# Tuning a nanobody against a Cuniculiplasma DUF2249 protein

The target is a DUF2249 domain-containing protein from Cuniculiplasma.

Target sequence: MIEEDYRYISCGGDPLTYLKSAFKAMKIELEPGQEGRMLFMMEKFPYDRNIFSSLANQNAMDITKFEEKDGELTIEMVRNQQN

Starting nanobody, numbered sequentially along the chain: QVQLVESGGGLVQAGGSLRLSCAASGRTDILKSVGWFRQAQGKEREFVATIIWSIDKAYYTNSVKGRFTISRDDATNTVYLQMNSLKPEDTAIYYCAARDPVVRKTRGMDAMYNYWGQGTQVTVSS

The two are predicted to dock like this:
């Protein structure tokens, strides 16, 4: 799977705008049926699961794993068919 | 610990249909997805279709969307690929492949799959 690690970024701007850009970038990297994985520190992106699910769906991806552990968030997704 | 056996390949005229079967045996309880790949002579192996167990959804490469349907029968541990409206460019060896829960950091879709069948030839004549 394609993995993008956002746990150690220095963010000088709005975290939600950064998060939107991360999901858009993953959409561009994935082909239909291909899986991706993103890692975040929960303290830097303190949003409910529904925000992440909405961003994935807006970018033609389905979430397959949402795991919060030890202050870290692991999200796995699959690219659905092109719209 | 998982064995996959394909069947149903053969020779068919363009516009025809075939159904491939993939019988899974062994420790099938660990599988996260089962899918199909194909390799035409002189080309790299390419993704065709997969089913992801956790969300019960099928995914297809664009060139087969609307023509091919992947399905599963849990009672027999069998995955099917129904191939309709076949074209000469669909000619290839078709492989059944299965994925376990181990994460593999790779850009290759086929590198995510660690159990493979022997392959079955599909030949579509014009």
């Amino acid at each position: 799977m394609i993995e993008e690690d956002y746990r150690y970024i220095s963010c000088g701007g709005d975290p939600l705008t950064y998060l939107k850009s991360a999901f858009k970038a993953m959409k561009i990297e994935l082909e239909p049926g291909q899986e991706g994985r993103m890692l975040f520190m929960m303290e830097k992106f303190p949003y409910d699961r529904n925000i992440f699910s909405s961003l994935a769906n807006q970018n033609a991806m389905d979430i397959t794993k949402f795991e919060e552990k030890d202050g870290e968030l692991t999200i796995e997704m699959v690219r659905n068919q092109q719209n | 610990q998982v064995q996959l056996v394909e069947s149903g390949g053969g020779l068919v005229q363009a516009g025809g249909s075939l159904r491939l079967s993939c019988a899974a045996s062994g420790r099938t309880d660990i599988l996260k997805s089962v899918g199909w790949f194909r390799q035409a002579q002189g080309k790299e192996r390419e993704f065709v279709a997969t089913i992801i167990w956790s969300i019960d959804k099928a995914y297809y490469t664009n060139s087969v969307k609307g023509r091919f349907t992947i399905s599963r029968d849990d009672a027999t541990n069998t995955v099917y690929l129904q191939m309709n409206s076949l074209k000469p460019e669909d000619t290839a060896i078709y492989y059944c492949a299965a994925r376990d829960p181990v994460v593999r950091k790779t850009r290759g879709m086929d590198a995510m799959y660690n159990y493979w069948g022997q392959g079955t030839q599909v030949t579509v004549s014009s």

Every structure and outcome here is a computer prediction, untested by experiment.

## Around target E35 and the N-terminus

The first mutant is I52S+M112Q. In the nanobody, I52 of the CDR2 loop rests against target E35 and V78, and M112 of CDR3 against target M1. The pair is predicted to compromise affinity, so the start remains the working design. No reliable binding pose emerges; serine may be too small and polar to cover the valine.

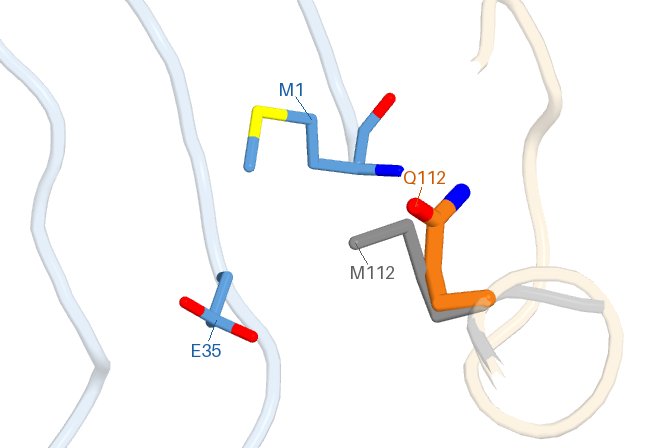
M112Q near target M1 and E35, overlaid on the earlier pose, with the old side chain gray, the new one orange and target residues blue. Only one of the repeated predictions is pictured each time, with dashes for its possible hydrogen bonds; the text counts only contacts that most of the models share.

K32Q+M109F+M112Q combines the same swap at 112 with changes to K32, which grazes target E76, and M109, which lies on target G33 and Q34. Next to the working design, it is predicted to bind far better, and takes its place. F109 extends its reach to target E31. Q112 still touches target M1 and now hydrogen-bonds to both the side chain and backbone of target E35, while Q32 makes no lasting contact. Binder S33 and S54 gain hydrogen bonds to target E35 and the T64 backbone, respectively. A broad ring on the loop and an amide beside the glutamate plausibly both help, though no single swap can claim the credit.

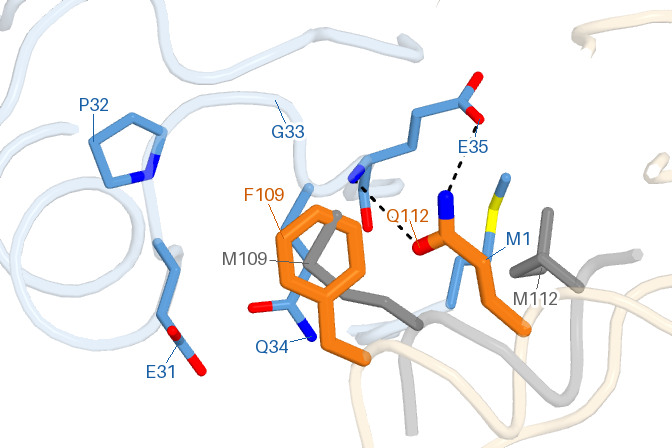
M109F and M112Q beside target M1 and the stretch from E31 to E35.

In K105R+G108K, the old lysine forms a salt bridge with target E3 and the glycine brushes target Q34. The computed effect is to reduce binding. R105 keeps the bridge and K108 stays marginal, but binder Q112 loses its hydrogen bonds to target E35, and binder R99 leaves target M1. Those indirect losses may explain the drop.

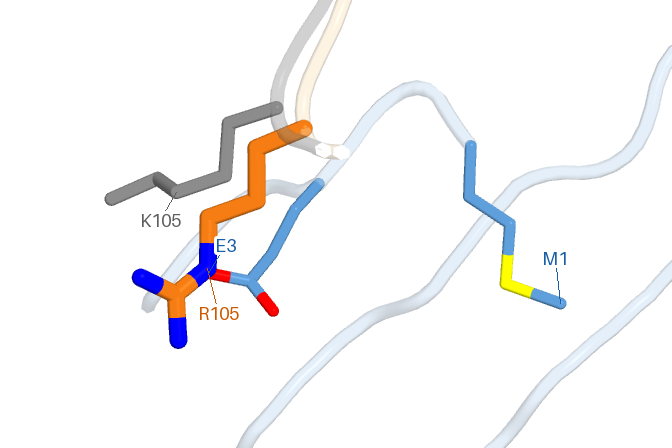
K105R beside target M1 and E3.

V102S+G108K again replaces the glycine near target Q34, now along with a valine that has no stable partner. This mutation boosts predicted affinity and is carried forward. Neither new side chain gains a contact, and binder K105 loses its salt bridge to target E3, so the contacts don't explain the gain.

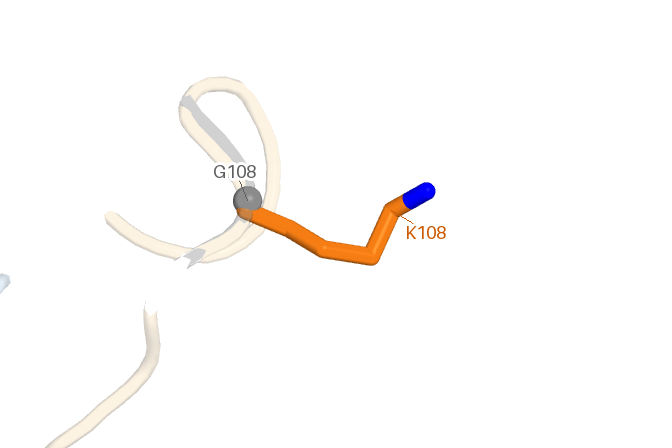
G108K, with no target residue near enough to draw.

F109T+Q112E+Y113F alters the ring on target E31, G33 and Q34, the glutamine bonded to target E35, and a tyrosine skimming target G33 and E35. Compared with the working design, it is expected to bind far worse, and its placement is uncertain. Threonine probably covers less of the loop, and E112 would put one negative charge beside another.

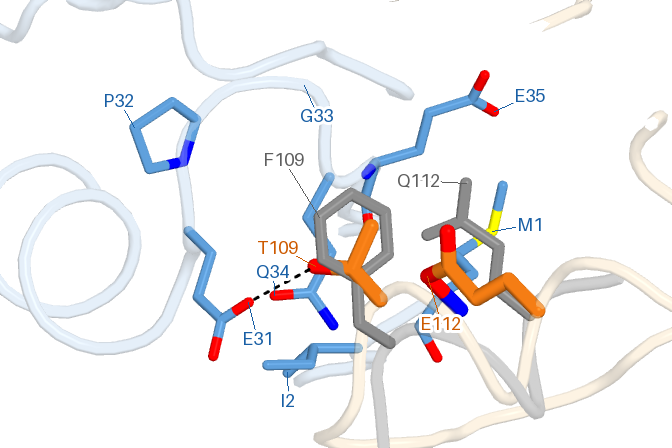
Q112E and F109T with target M1, I2 and E31 through E35.

In T50N+T106A+Q112H, T50 sits on target G33, T106 pairs its backbone with target M1 and I2, and Q112 holds target E35. The modelled effect is to reduce binding sharply. N50 bonds to the backbone of target G33, and A106 and H112 to that of target M1. Target E35, however, loses its hydrogen bonds from binder positions 112 and 33 and its packing against binder R99. The new bonds seem a poor trade for that network.

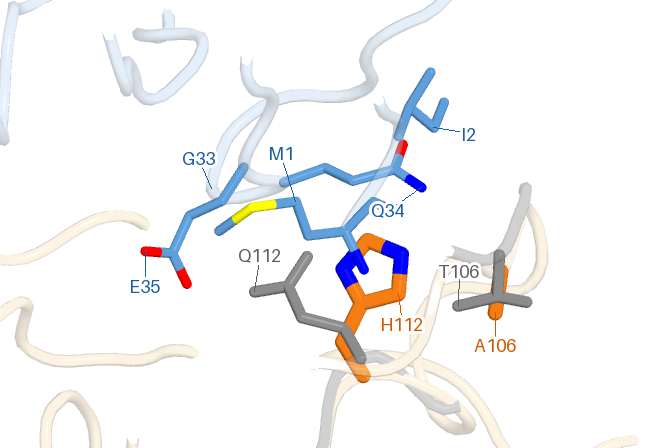
Q112H and T106A with target M1, I2 and G33 through E35.

## Across the target's strands and the G33 loop

S33K+V103R replaces a CDR1 serine hydrogen-bonded to target E35 and a valine lightly touching target M1 and R37. The mutation severely compromises predicted affinity and leaves no dependable pose. Despite its complementary charge, lysine may not fit where serine did, and R103 could repel target R37.

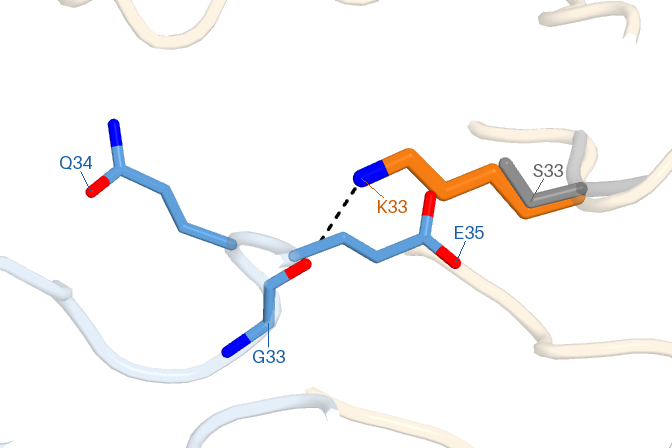
S33K beside target G33, Q34 and E35.

Next comes Y59F+R107S. Y59 lies across target G33, V78 and N80 and hydrogen-bonds to target D62, while R107 makes salt bridges to target E4 and E29 and a backbone hydrogen bond to target Q34. Beside the working design, this mutant is predicted to bind far worse, with no clear docking position. Losing the tyrosine hydroxyl, the positive charge or both could be responsible.

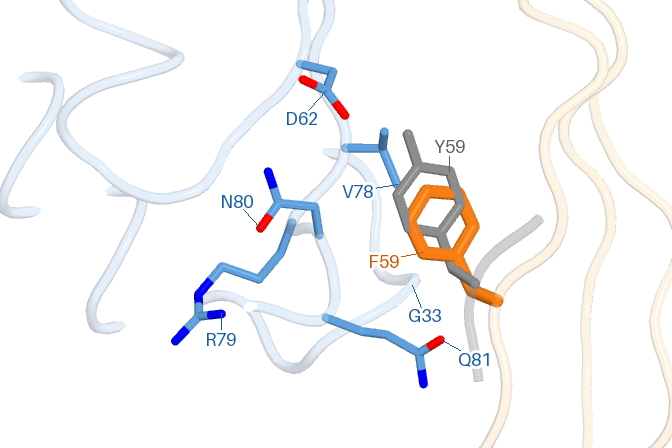
Y59F among target G33, D62 and V78 through Q81.

F109M+Q112M restores the original methionines in place of the ring on the target's G33 loop and the amide on target E35. The predicted effect is to reduce binding. M109 no longer reaches target E31, and target E35 loses its contacts with binder positions 112, 33 and 52. Contacts regained elsewhere, including the salt bridge to target E3, apparently fail to compensate. This supports F109 and Q112 as a pair, without separating them.

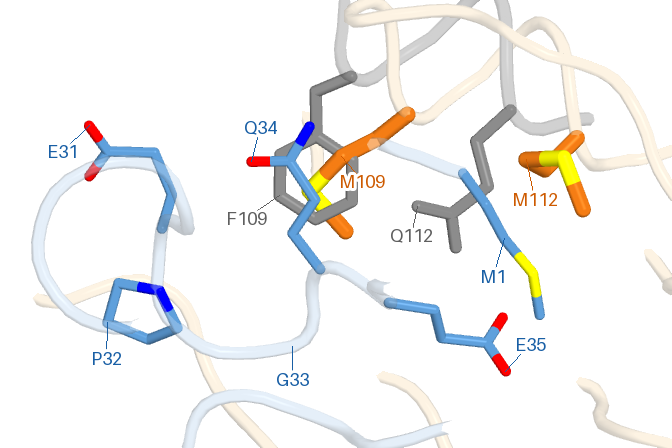
F109M and Q112M against target M1 and E31 through E35.

I55M+K105H+Q112N changes residues that touch target T64, target E3, and target M1 and E35, respectively. The swaps greatly weaken computed affinity, and the pose is unresolved. Asparagine keeps the amide but is one carbon shorter, so it may fall short of the glutamate, though the other swaps could also matter.

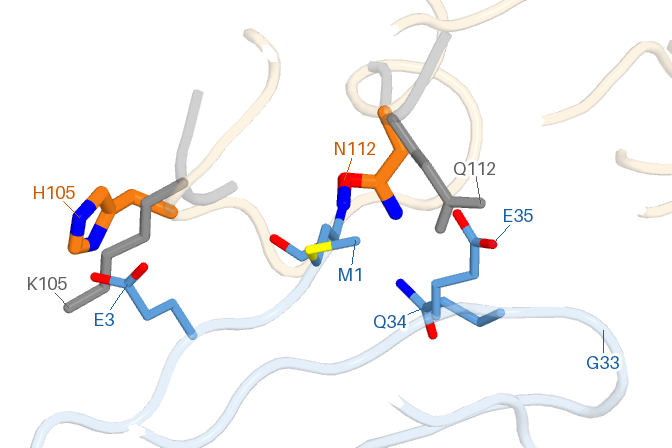
Q112N and K105H near target M1, E3 and E35.

S54L+R107K+Q112Y replaces the serine bonded to the backbone of target T64, the arginine bridging target E4 and E29, and the glutamine on target E35. Against the working design, it is modelled as binding far worse, with no trustworthy pose. Leucine lacks serine's hydroxyl, and tyrosine may crowd position 112. Keeping a positive charge at 107 is not enough here.

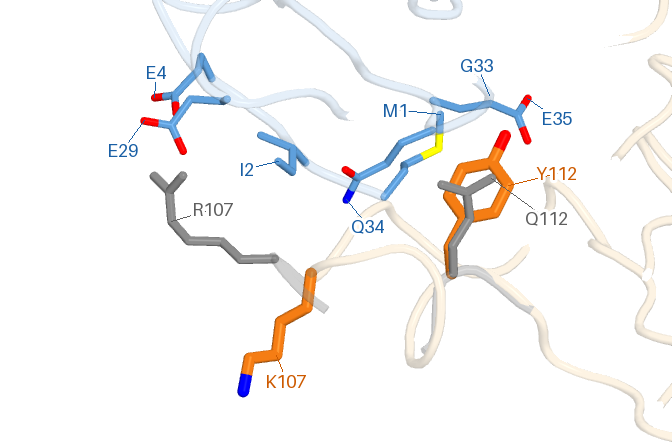
Q112Y and R107K overlaid on the earlier pose, near target M1, E4, E29 and E35.

R107G+Q112L revisits the arginine at target E4 and E29 and the glutamine at target E35. The expected effect is a steep fall in binding. The complex cannot be placed reliably, perhaps because neither new residue offers a polar side chain to those glutamates.

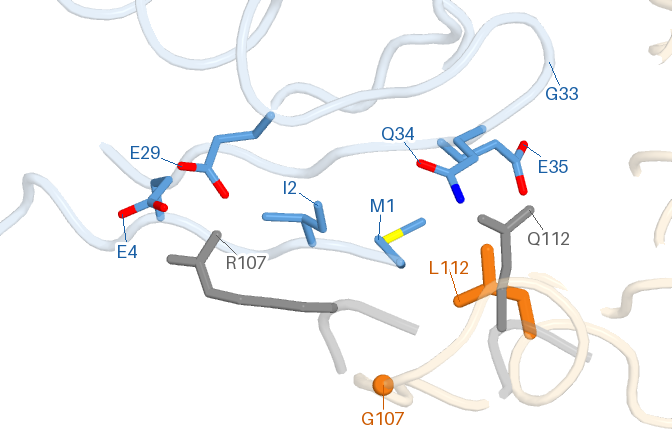
Q112L and R107G with target M1, E4, E29 and E35.

R107S+Q112H puts polar residues at those same glutamate-facing positions. This also badly compromises predicted affinity and gives no settled pose. Polarity alone seems insufficient; reach, charge and geometry probably count too.

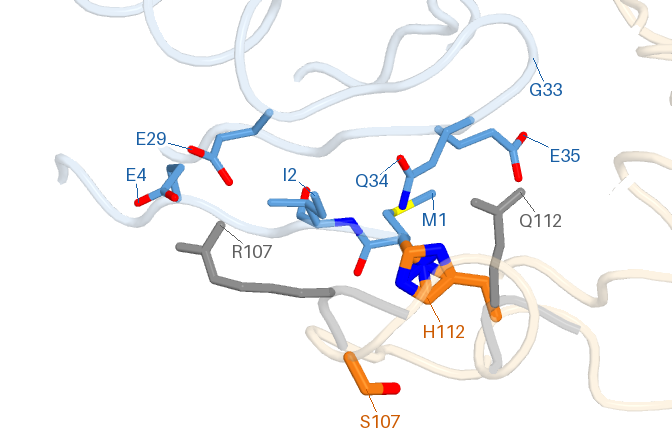
Q112H and R107S with target M1, E4, E29 and E35.

In S54A+R99S, the serine bonds to the backbone of target T64. R99 rests on target M1 and E35 and forms salt bridges with target E35 and E76, although it sits near the like-charged target R37. Relative to the working design, the mutant is predicted to bind far worse, in no definite orientation. The lost bridges and hydrogen bond likely outweigh any relief from repulsion.

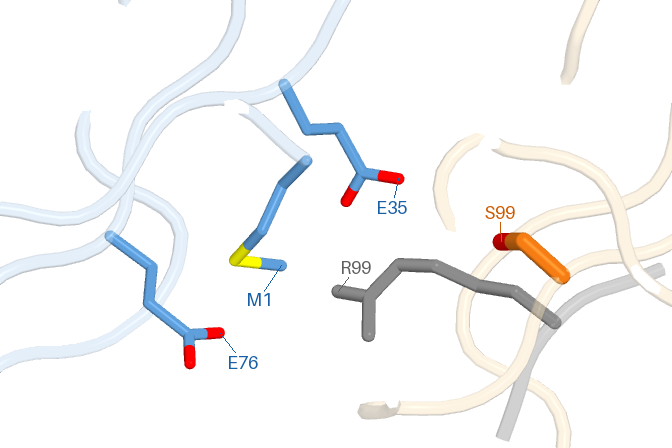
R99S beside target M1, E35 and E76.

Y59R+T106N+R107L changes the tyrosine at target D62 and V78, the threonine paired with target M1 and I2, and the arginine at target E4 and E29. The computed effect is to cut binding heavily, leaving no credible pose. R59 could in principle pair with the aspartate, but may be a poor substitute for a flat ring, and L107 cannot form salt bridges.

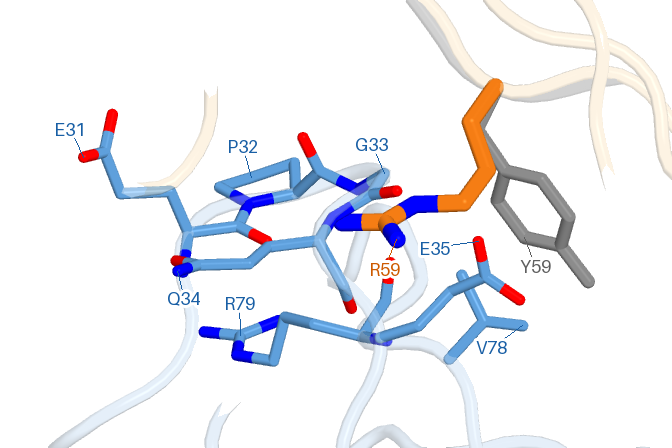
Y59R overlaid on the earlier pose, near target E31 through E35, V78 and R79.

T50D+Y59D replaces two residues that lie on target G33, the tyrosine also bonding to target D62. The pair strongly undermines predicted affinity, and the geometry is uncertain. New negative charges near target E35 and D62 are a likely liability, as is the missing ring.

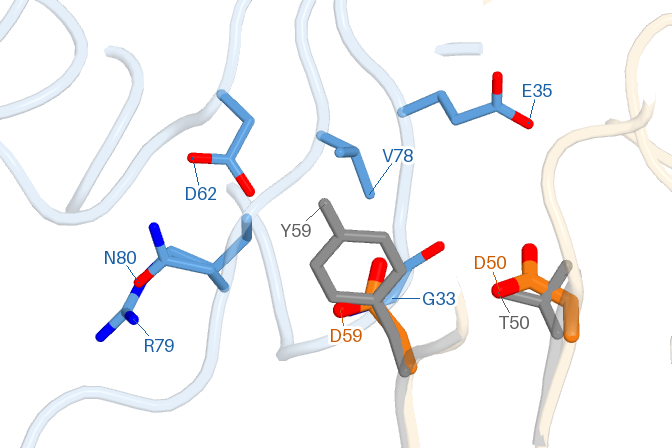
Y59D and T50D overlaid on the earlier pose, near target G33, E35, D62 and V78.

## CDR3 along the target's first strand

T106M+R107V alters the threonine whose backbone meets target M1 and I2 and the arginine that bridges target E4 and E29. Next to the working design, it is expected to bind far worse, without a convincing pose. Hydrophobic side chains probably suit this acidic edge poorly.

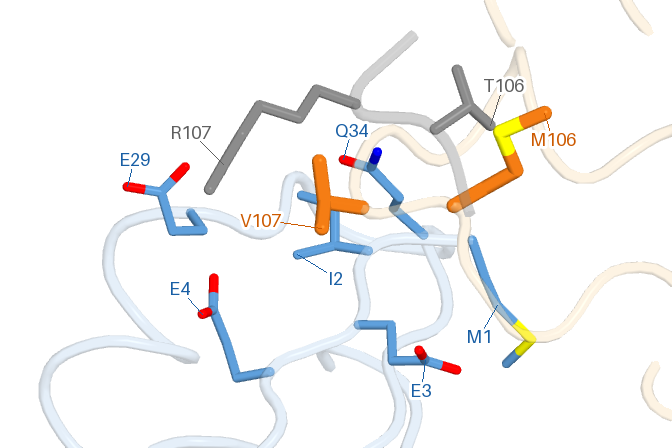
R107V and T106M beside target M1 through E4, E29 and Q34.

In W53L+K105R, the tryptophan has no persistent target contact and the lysine leans on target E3. The predicted effect is to improve binding, and this becomes the working design. L53 makes no steady contact either. R105 stays on target E3 and hydrogen-bonds to its backbone, and binder T106 adds a bond to the backbone of target M1. Meanwhile, binder R104 loses its backbone bond to target M1, and binder R99 packs less against target E35. Arginine's longer reach may help, but K105R lost earlier alongside G108K, so either its value depends on context or W53L contributes.

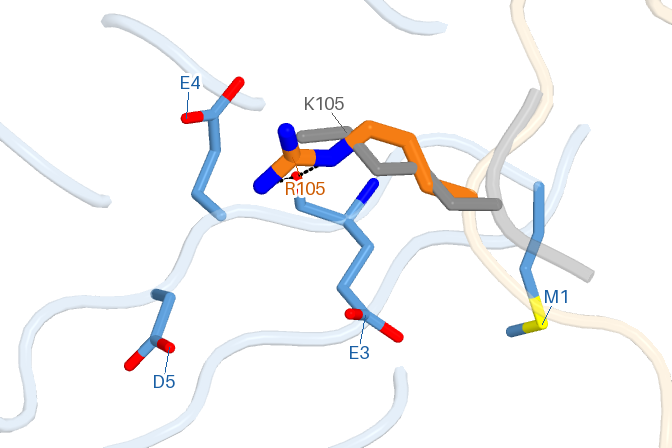
K105R beside target M1, E3, E4 and D5.

T106V+R107N+K108G changes the threonine bonded to target M1, an arginine now only grazing target I2 and Q34, and a lysine brushing target Q34. The mutation severely compromises modelled affinity, and no firm pose results. Valine matches threonine's shape without its hydroxyl, and glycine may loosen the loop.

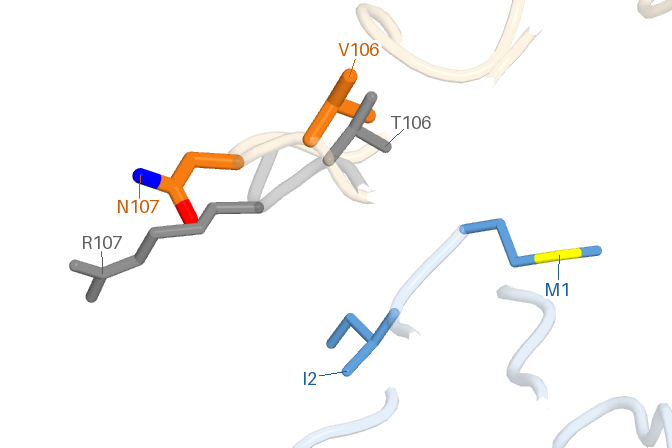
T106V and R107N beside target M1 and I2.

## The interface as a whole

The best design carries K32Q+W53L+V102S+K105R+G108K+M109F+M112Q. It is predicted to bind far better than the start, with a confidently modelled interface.

Final sequence: QVQLVESGGGLVQAGGSLRLSCAASGRTDILQSVGWFRQAQGKEREFVATIILSIDKAYYTNSVKGRFTISRDDATNTVYLQMNSLKPEDTAIYYCAARDPSVRRTRKFDAQYNYWGQGTQVTVSS

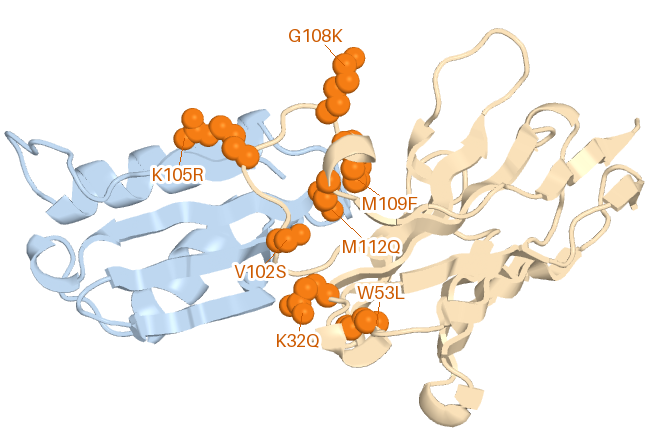
The final complex, with the target pale blue, the binder pale orange and side chains that differ from the start as orange spheres.

The predictions favor a binder that surrounds target E35 with well-fitted polar partners: glutamine at 112, a small serine at 33 and arginine at 99. They favor aromatic rings on either side, with phenylalanine at 109 covering the target's G33 loop and tyrosine at 59 reaching target V78 and D62. In CDR2, I52 and I55 supply hydrophobic packing, and S54 a hydroxyl for the backbone of target T64.

Along the target's first strand, the favored CDR3 has R105, T106 and R107. Every mutant that replaces R107 fares far worse, although its salt bridges are absent from the final model. Because swaps always come in groups, these preferences at single positions remain inferences.

The predictions argue against acids at binder positions 50, 59 and 112, bulk at 33, hydrophobic residues at 106 and 107, and any tested substitute for Q112, even one as close as asparagine.